# Minibinder mutations against an arabinanase C-terminal domain

The site studied here posed a mixed chemical problem: aspartates and glutamates, which give up their water reluctantly, lay among tyrosine rings, a proline and aliphatic side chains. A binder had to cover the nonpolar patches without leaving nearby charges and backbone groups unpaired. The target was an extracellular endo-alpha-(1->5)-L-arabinanase C-terminal domain-containing protein from Bacteroidota, possibly represented by just one domain.

Target sequence: MLVLASFTTTSNSNAKKILGTWSYEVPDAPYDYQEGDLIFEKADGELNGYAKIGGYKTEVDNLVVDGKNVTFSMYVEETEVEFDLEFDKKSFKGTVSYVEGTLDISGSKK

The starting design was a 63-residue minibinder with two helices.

Starting sequence: SREFYERIKPIIIYLMRILFRLYIYYKKRGDEGNENILDIIQFLLRILRILYPQVKYRIEALD

Co-folded model of the target and the binder:
Amino acid sequence: MLVLASFTTTSNSNAKKILGTWSYEVPDAPYDYQEGDLIFEKADGELNGYAKIGGYKTEVDNLVVDGKNVTFSMYVEETEVEFDLEFDKKSFKGTVSYVEGTLDISGSKK
Amino acid sequence: SREFYERIKPIIIYLMRILFRLYIYYKKRGDEGNENILDIIQFLLRILRILYPQVKYRIEALD
């Protein structure tokens, strides 16, 4: 409710904090998937994102920004993956969850 | 032939999906001796990641 009630203020303020390009690390992923970029941009008044991972571009789905917390999903090698991130200034940390297990992720603003 | 590459494409996708998920499974377990199987999985994934774009390109070029 608060997010909807302050849609223009809270959503815009929080969205501005994550806009841009972020480099990330997932040390426990397969070698070619351990590093990449996470990009958030505004298009047609909508906050959108994508990742450059494993040499491919992958669209961010179900993006939710709630304060410092950002959650979304995407498909990596046809497997749906859930991201649960906490952004703090020019860095973030969190988890990447698979059915088989959860990996740690961290990143920084480029 | 186009038919050949179209039959291979879904197999490559399936194998990549399985291998990726197996990697996470063994990595999360952390059992002694998993390093060898993790290395094998990563090697196979790298091969498939090289093959898939080539198969896709061949299908498009034969249209």
């Amino acid at each position: 409710m608060l997010v909807l009630a302050s849609f223009t203020t809270t959503s815009n303020s929080n969205a501005k904090k994550i806009l841009g390009t972020w480099s990330y690390e997932v040390p426990d992923a397969p070698y070619d998937y351990q590093e990449g970029d996470l990009i958030f941009e505004k298009a047609d008044g909508e906050l959108n994102g994508y990742a450059k991972i494993g040499g491919y571009k992958t669209e961010v789905d179900n993006l939710v920004v709630d304060g410092k917390n950002v959650t979304f999903s995407m498909y990596v090698e046809e497997t749906e993956v859930e991201f649960d991130l906490e952004f703090d200034k020019k860095s973030f940390k969190g988890t990447v969850s698979y059915v088989e297990g959860t990996l740690d992720i961290s990143g920084s603003k480029k | 032939s186009r038919e050949f590459y179209e039959r291979i494409k879904p197999i490559i996708i399936y194998l990549m999906r399985i291998l990726f998920r197996l990697y996470i499974y063994y990595k999360k377990r952390g059992d002694e001796g998993n390093e060898n199987i993790l290395d094998i999985i990563q090697f196979l994934l790298r091969i498939l990641r090289i093959l898939y774009p080539q198969v896709k390109y061949r299908i498009e070029a034969l249209d």

All structures and binding effects described here were predicted by a model, and none was measured experimentally. A script chose the mutations, and each mutant was built from and compared with the current lead, the best design up to that point.

## 1. K27H

Binder Lys27, in helix 1, packed against Asp28 in a target loop. With histidine there, the mutant underperformed the starting design in silico and was dropped. It could not be placed on the target with confidence. A shorter, mostly neutral side chain may have suited this acidic neighborhood less well than lysine.

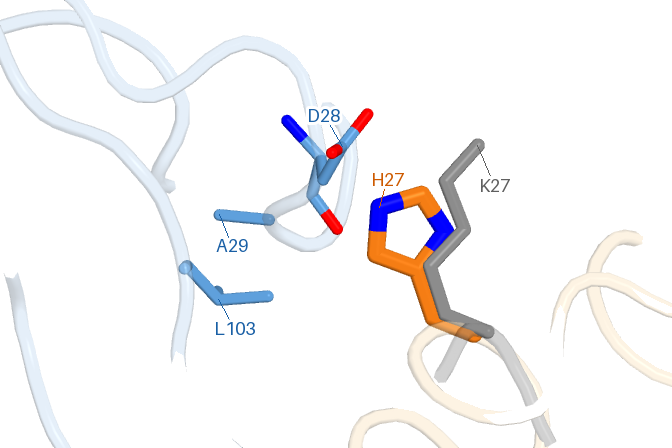
K27H overlaid on the earlier pose near target Asp28, Ala29 and Leu103, with the old side chain gray, the new one orange and target residues blue. In every panel, a dashed line is a polar contact in that particular model; some don't hold up in repeat predictions, and the text doesn't count them.

## 2. Y23R + R46F

Binder Tyr23, in helix 1, lay against target Ala29 and Pro30, while Arg46 in helix 2 formed a salt bridge with target Asp32. The predicted effect was strongly negative, and the pair was discarded. No reliable binding geometry emerged. Putting a charge on a nonpolar patch and removing a carboxylate's partner were both plausible causes.

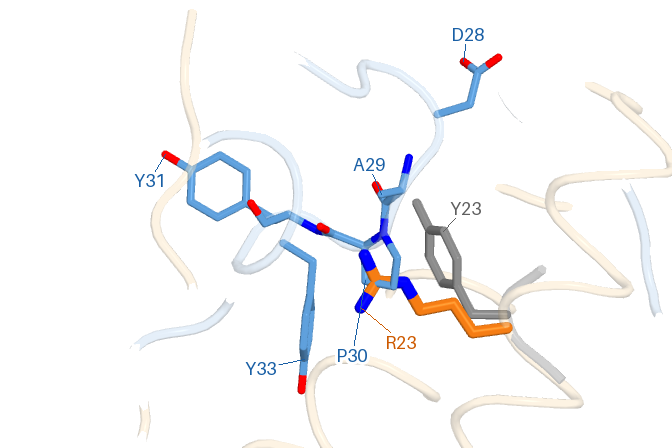
Y23R overlaid on the earlier pose, along target Asp28 to Tyr31 and Tyr33.

## 3. Y23S

This mutation changed only binder Tyr23, the ring covering target Ala29 and Pro30. The mutant underperformed by a wide margin in silico and was not kept. Its placement was uncertain, but serine was probably too small to cover the proline, a residue that stacks well against aromatic rings.

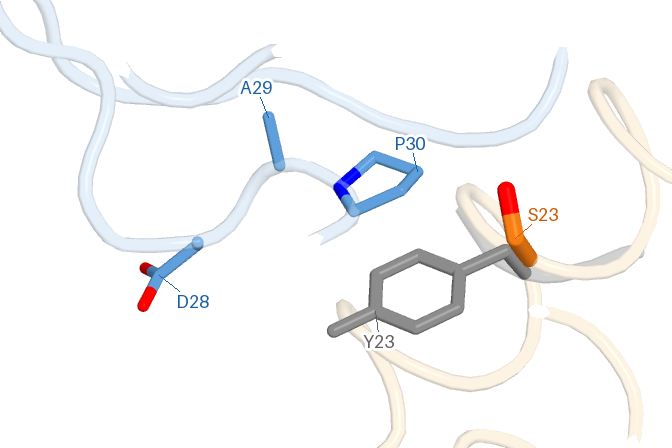
Y23S overlaid on the earlier pose beside target Asp28, Ala29 and Pro30.

## 4. I11A + Q42N

Binder Ile11, in helix 1, had no consistent target contact. Gln42, in helix 2, packed against target Pro30 and Tyr31 and hydrogen-bonded to the Tyr31 backbone. The predicted effect was positive, and this mutant became the current lead.

Asn42 kept the hydrogen bond and packing with Tyr31 but left Pro30, while Ala11 remained off the interface. The shorter amide may have held the same bond with less flexibility, although neither mutation was tested alone.

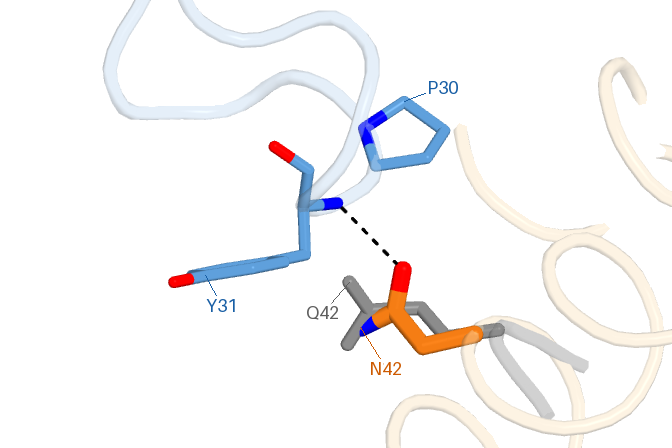
Q42N next to target Pro30 and Tyr31.

## 5. E60P + L62A

Near the end of helix 2, binder Glu60 grazed target Gly55 and Lys57, and Leu62 packed against target Lys52 and Lys57. In silico, the mutant underperformed the current lead, so it was set aside.

Pro60 only brushed target Tyr56 and Lys57, Ala62 made no lasting contact, and binder Phe20 lost its packing with target Tyr98. Removing the leucine or disturbing the helix with proline could each have contributed.

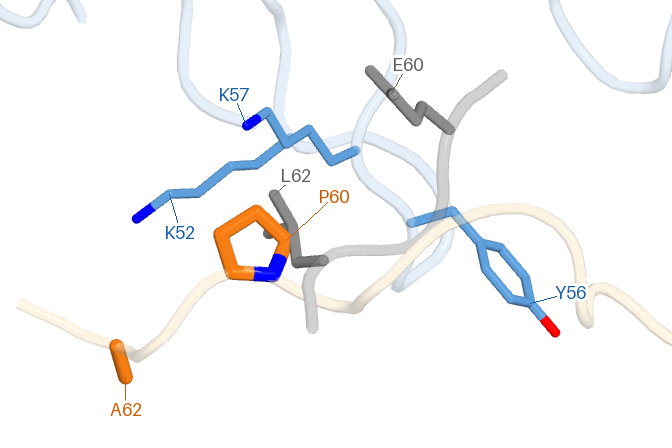
E60P + L62A near target Lys52, Tyr56 and Lys57, with the old binder overlaid on the new pose.

## 6. F20R + I59L

Binder Phe20, in helix 1, sat among target Pro30, Tyr33, Val76, Glu77 and Tyr98. Ile59, in helix 2, rested on target Tyr56. A large negative predicted effect ruled out the pair, and the model found no dependable pose. Forcing arginine into a largely hydrophobic pocket seemed the likelier cause, though the milder leucine swap could not be excluded.

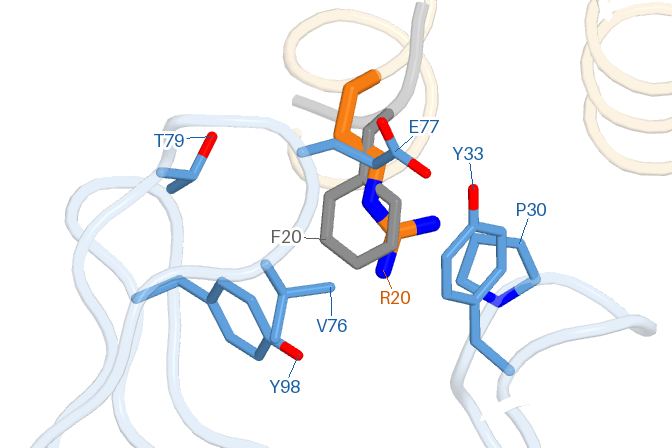
F20R overlaid on the earlier pose among target Pro30, Tyr33, Val76, Glu77, Thr79 and Tyr98.

## 7. A61E

Binder Ala61, late in helix 2, made no persistent contact with the target. The glutamate mutant badly underperformed in silico and was rejected. It had no trustworthy pose, and no lost contact accounted for the result. Extra negative charge near an acidic target was one possibility.

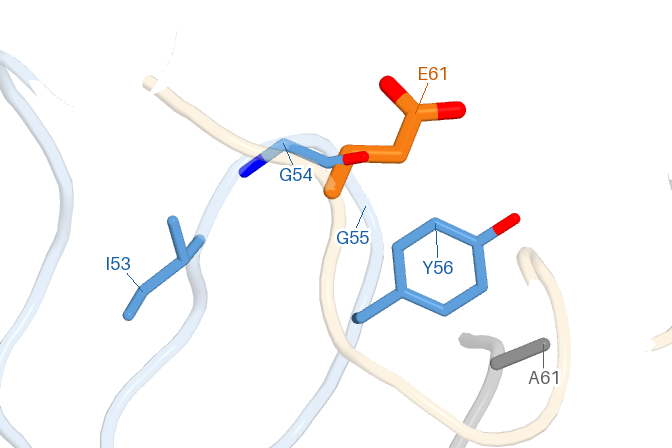
A61E overlaid on the earlier pose near target Ile53 to Tyr56.

## 8. R21W + Y23F

In helix 1, binder Arg21 packed against target Thr79 and Glu100 and formed a salt bridge with the latter. Tyr23 covered target Ala29 and Pro30. The predicted effect was neutral, leaving the current lead in place.

Trp21 packed against Glu100 without the charge pair. Phe23 kept the tyrosine's contacts and added target Tyr31, to which binder Asp39 gained a hydrogen bond. A ring apparently sufficed at position 23 here, unless gains and losses cancelled.

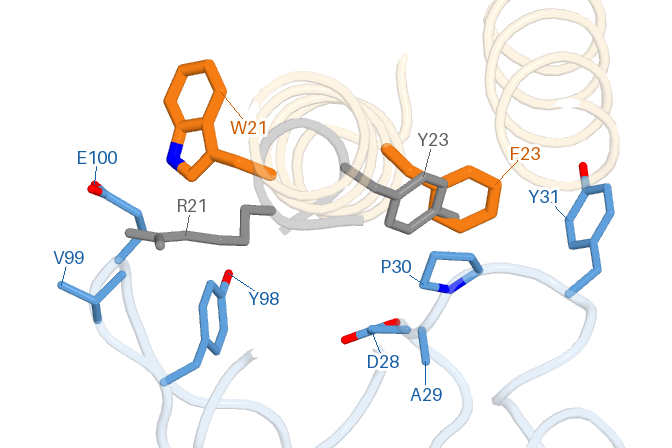
R21W + Y23F with target Asp28 to Tyr31 and Tyr98 to Glu100.

## 9. I13V + Q54N

Binder Ile13, in helix 1, packed against target Glu78, whereas Gln54 in helix 2 had no regular partner on the target. Shortening both had a strongly negative predicted effect, and neither mutation was retained. The complex was not confidently modelled. Valine may have reached Glu78 poorly, and both replacements generally favor helices less than the originals.

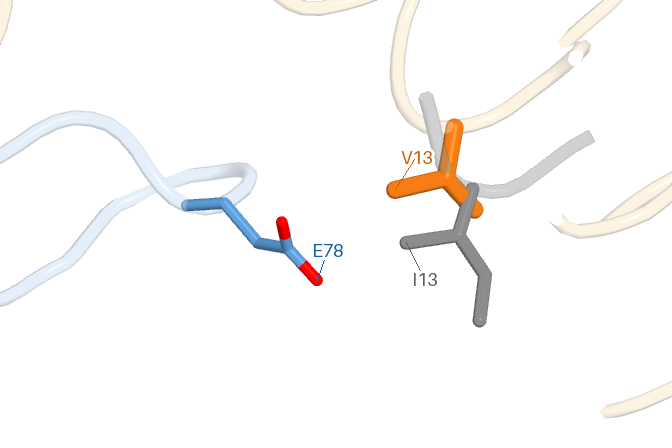
I13V overlaid on the earlier pose beside target Glu78.

## 10. N42R

Binder Asn42 packed against target Tyr31 and hydrogen-bonded to its backbone. With arginine, the mutant underperformed heavily in silico and was abandoned. No convincing pose was obtained. Since glutamine and asparagine had both made this bond, the spot probably suited a neutral amide better than a long, charged side chain.

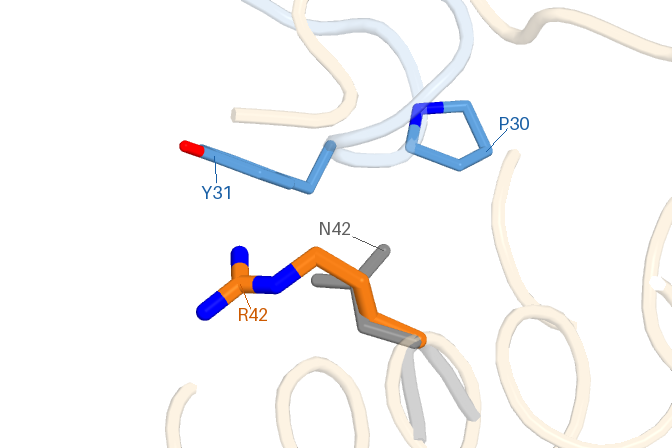
N42R overlaid on the earlier pose at target Pro30 and Tyr31.

## 11. E60A

Binder Glu60 lay just within reach of target Gly55 and Lys57. Alanine made no appreciable difference in silico, and the current lead stood. Ala60 had no sustained target contact, which suggested that the glutamate's glancing interactions were worth little.

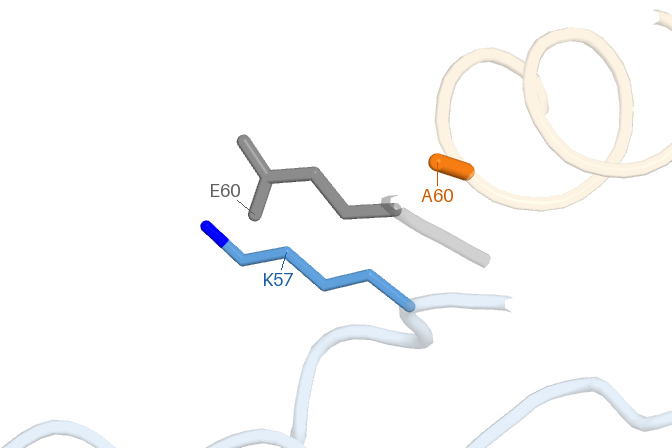
E60A near target Lys57, with the old binder overlaid on the new pose.

## 12. Y25V + E60V

Binder Tyr25, in helix 1, packed against target Glu100, and Glu60 skimmed target Gly55 and Lys57. For this pair the predicted effect was large and negative, so it went no further. The binding mode was left unresolved. Alanine had been tolerated at position 60, which pointed toward the lost tyrosine or valine's poor fit in helices, without settling the matter.

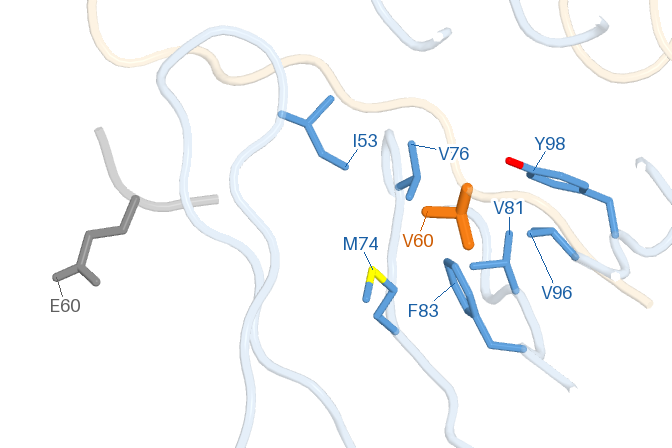
E60V overlaid on the earlier pose, with target residues including Ile53, Val76 and Tyr98.

## 13. P53Y

Binder Pro53, in helix 2, made only marginal contact with target Tyr56. The tyrosine mutant outperformed the current lead by a wide margin in silico and replaced it.

Tyr53 packed against target Tyr56 and Glu77 and hydrogen-bonded to Glu77. The binder also shifted on the target. Its Phe20 reached target Leu103, and its Arg17 and Arg49 gained hydrogen bonds to the backbones of target Glu78 and Ile53, respectively, although Arg49 lost its salt bridge with target Asp32. Tyrosine likely suited this spot by offering a ring to the aromatic neighbor and a hydroxyl to the acidic one. Removing a proline from the helix may also have helped.

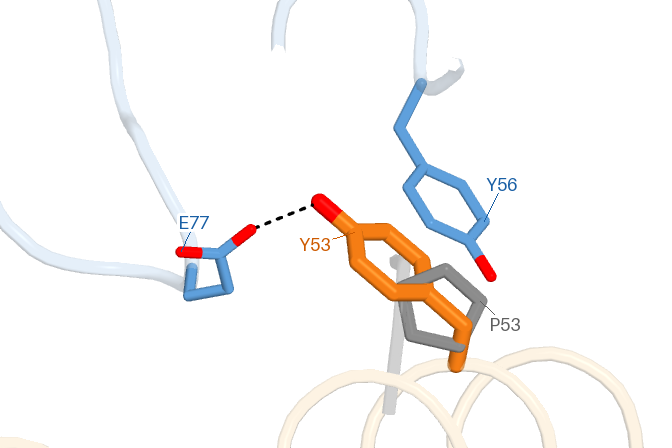
P53Y with target Tyr56 and Glu77, the old binder overlaid on the new pose.

## 14. Y23W

In the current lead, binder Tyr23 packed against target Ala29 and Pro30 and also hydrogen-bonded to the Ala29 backbone. Tryptophan had a negative predicted effect and was not adopted.

Trp23 kept the packing but bonded to the backbone of target Asp28 instead. Binder Lys9 and Lys27 gained packing with target Glu78 and Asp28, respectively, while binder Phe20 lost target Leu103. The larger ring may have eased the helix out of its best seating.

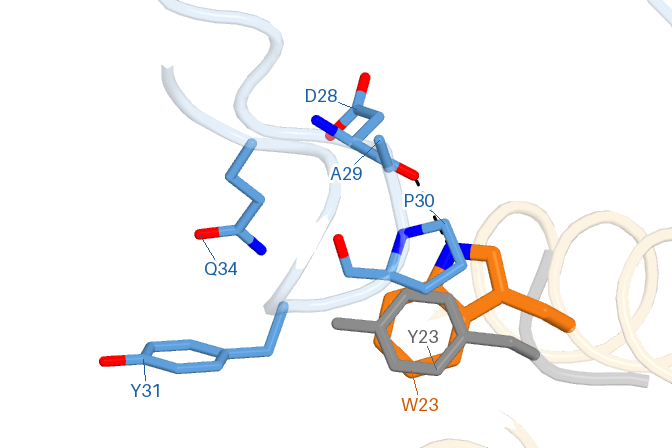
Y23W beside target Asp28 to Tyr31 and Gln34.

## 15. Y23F

This mutation removed just the hydroxyl from binder Tyr23, the group bonded to the backbone of target Ala29. The mutant underperformed in silico, and tyrosine stayed.

Phe23 still covered Ala29 and Pro30, but the hydrogen bond disappeared, as did the contact between binder Phe20 and target Leu103. The hydroxyl seemed to matter in the shifted pose. In mutant 8, phenylalanine had been tolerated alongside R21W, but it had replaced a tyrosine that lacked this bond.

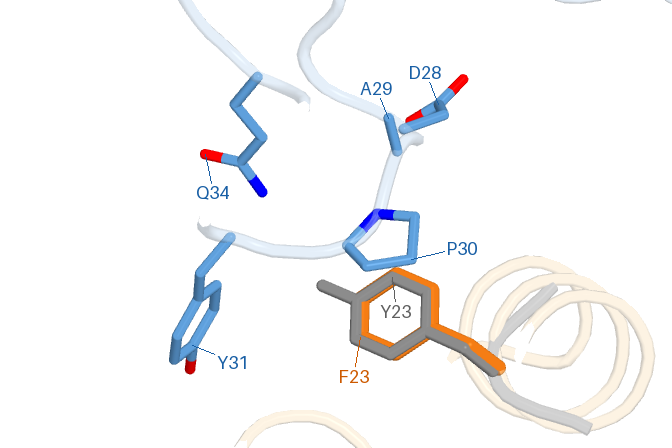
Y23F beside target Asp28 to Tyr31 and Gln34.

## 16. M16K + R46H

Binder Met16, in helix 1, packed against target Glu77, and Arg46 formed a salt bridge with target Asp32. The mutant was on a par with the current lead in silico and was not carried forward.

Lys16 kept the packing and added a salt bridge to Glu77 and a hydrogen bond to target Tyr33. His46 packed against Asp32 and hydrogen-bonded to it. Binder Arg49 exchanged packing on Tyr33 for packing on Asp32. One charge pair may simply have offset the loss of another.

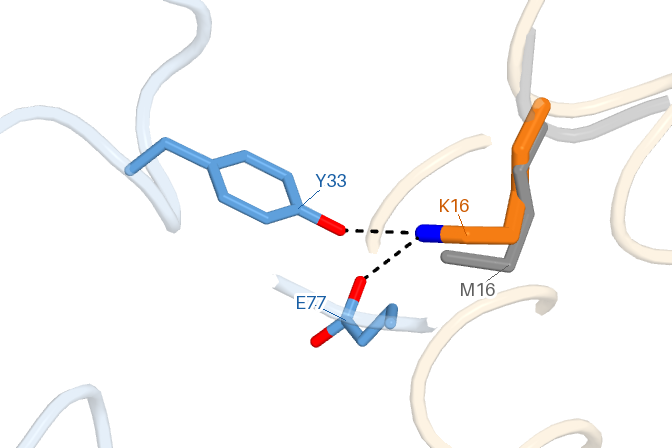
M16K with target Tyr33 and Glu77.

## 17. G33E

Binder Gly33 lay in the loop between the helices, with no stable target contact. The predicted effect of glutamate was negligible, and the current lead was retained. The new side chain also stayed off the target, though binder Arg46 gained packing with target Asp32. The loop was probably distant enough to accept the charge.

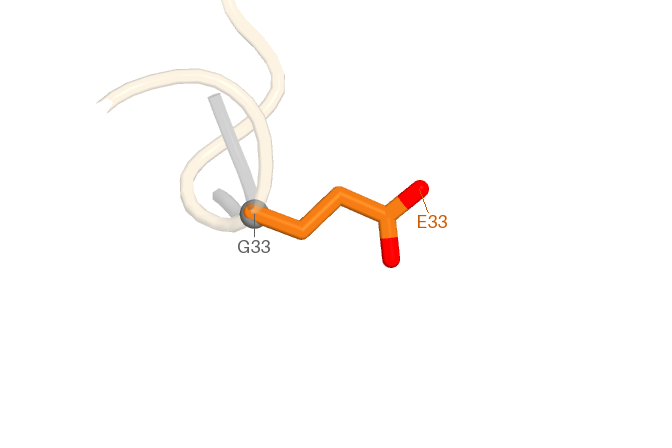
G33E, with no target residue close enough to be drawn.

## 18. Y53I

Binder Tyr53 packed against target Tyr56 and Glu77 and hydrogen-bonded to Glu77. With isoleucine the predicted effect was strongly negative, and the mutant was discarded.

The isoleucine kept Tyr56 but lost Glu77 entirely, and binder Phe20 left target Leu103. New packing by binder Arg17, Ile24 and Lys27, on target Thr79, Tyr98 and Asp28 respectively, did not compensate. This suggested that the earlier gain required tyrosine's reach and hydroxyl, beyond the mere removal of proline.

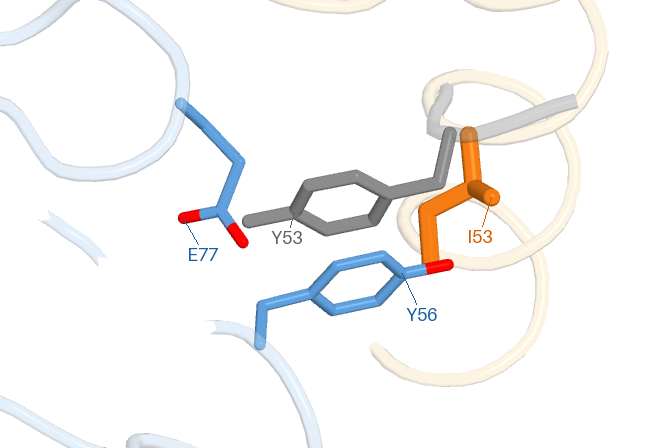
Y53I with target Tyr56 and Glu77.

## 19. R21A

Binder Arg21 formed a salt bridge with target Glu100. Trimming it to alanine left performance in silico essentially unchanged, so the current lead was kept. Ala21 hardly reached Glu100. In line with mutant 8, the bridge appeared dispensable, perhaps because water could satisfy both charges about as well.

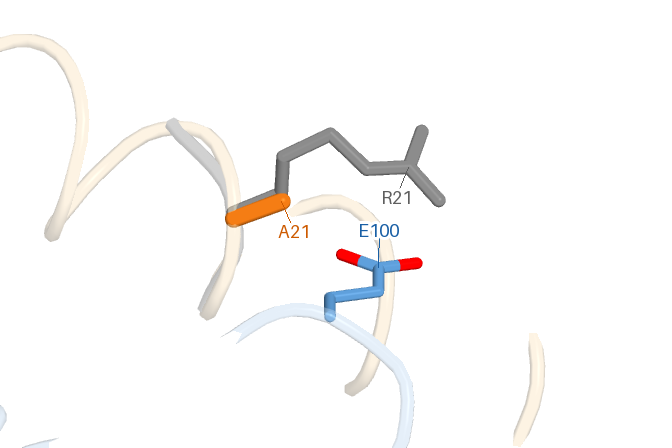
R21A beside target Glu100.

## The final design and what the target favored

The best design overall was mutant 13, carrying I11A + Q42N + P53Y. It far outperformed the starting design in silico, and its interface was predicted with confidence.

Final sequence: SREFYERIKPAIIYLMRILFRLYIYYKKRGDEGNENILDIINFLLRILRILYYQVKYRIEALD

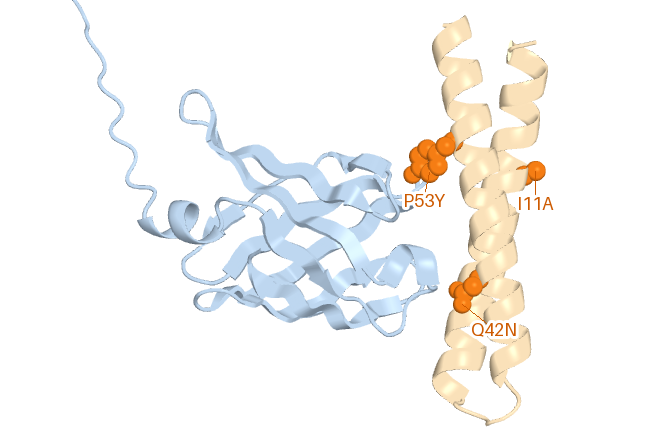
The whole final complex, with the target pale blue, the binder pale orange and side chains that differ from the start shown as orange spheres.

The predictions favored an interface built on aromatic binder residues. Phe20 packed among target Pro30, Tyr33, Tyr98 and Leu103, flanked by binder Ile24 on Leu103 and Leu45 on Pro30. Positions 23 and 53 did best with tyrosine, which combined packing with a hydrogen bond: Tyr23 to the backbone of target Ala29, and Tyr53 to target Glu77. Position 42 favored a neutral amide facing the backbone of target Tyr31.

Around this core, binder Lys9, Arg46 and Arg49 paired with target Glu78, Asp32 and Glu77, respectively. Binder Arg17 and Tyr52 hydrogen-bonded to Glu78, and Lys27 to the backbone of target Pro27. Most of these contacts were never tested singly, and the salt bridge from position 21 appeared optional.

The predictions argued against replacing either key tyrosine, and against histidine at binder position 27, arginine at 42 and glutamate at 61. On the weaker evidence of paired mutations, they also disfavored a charge at position 20, valine in the helices and proline at 60. Above all, the modelled site favored rings that covered its nonpolar patches while offering a hydroxyl to a neighboring carboxylate or backbone group.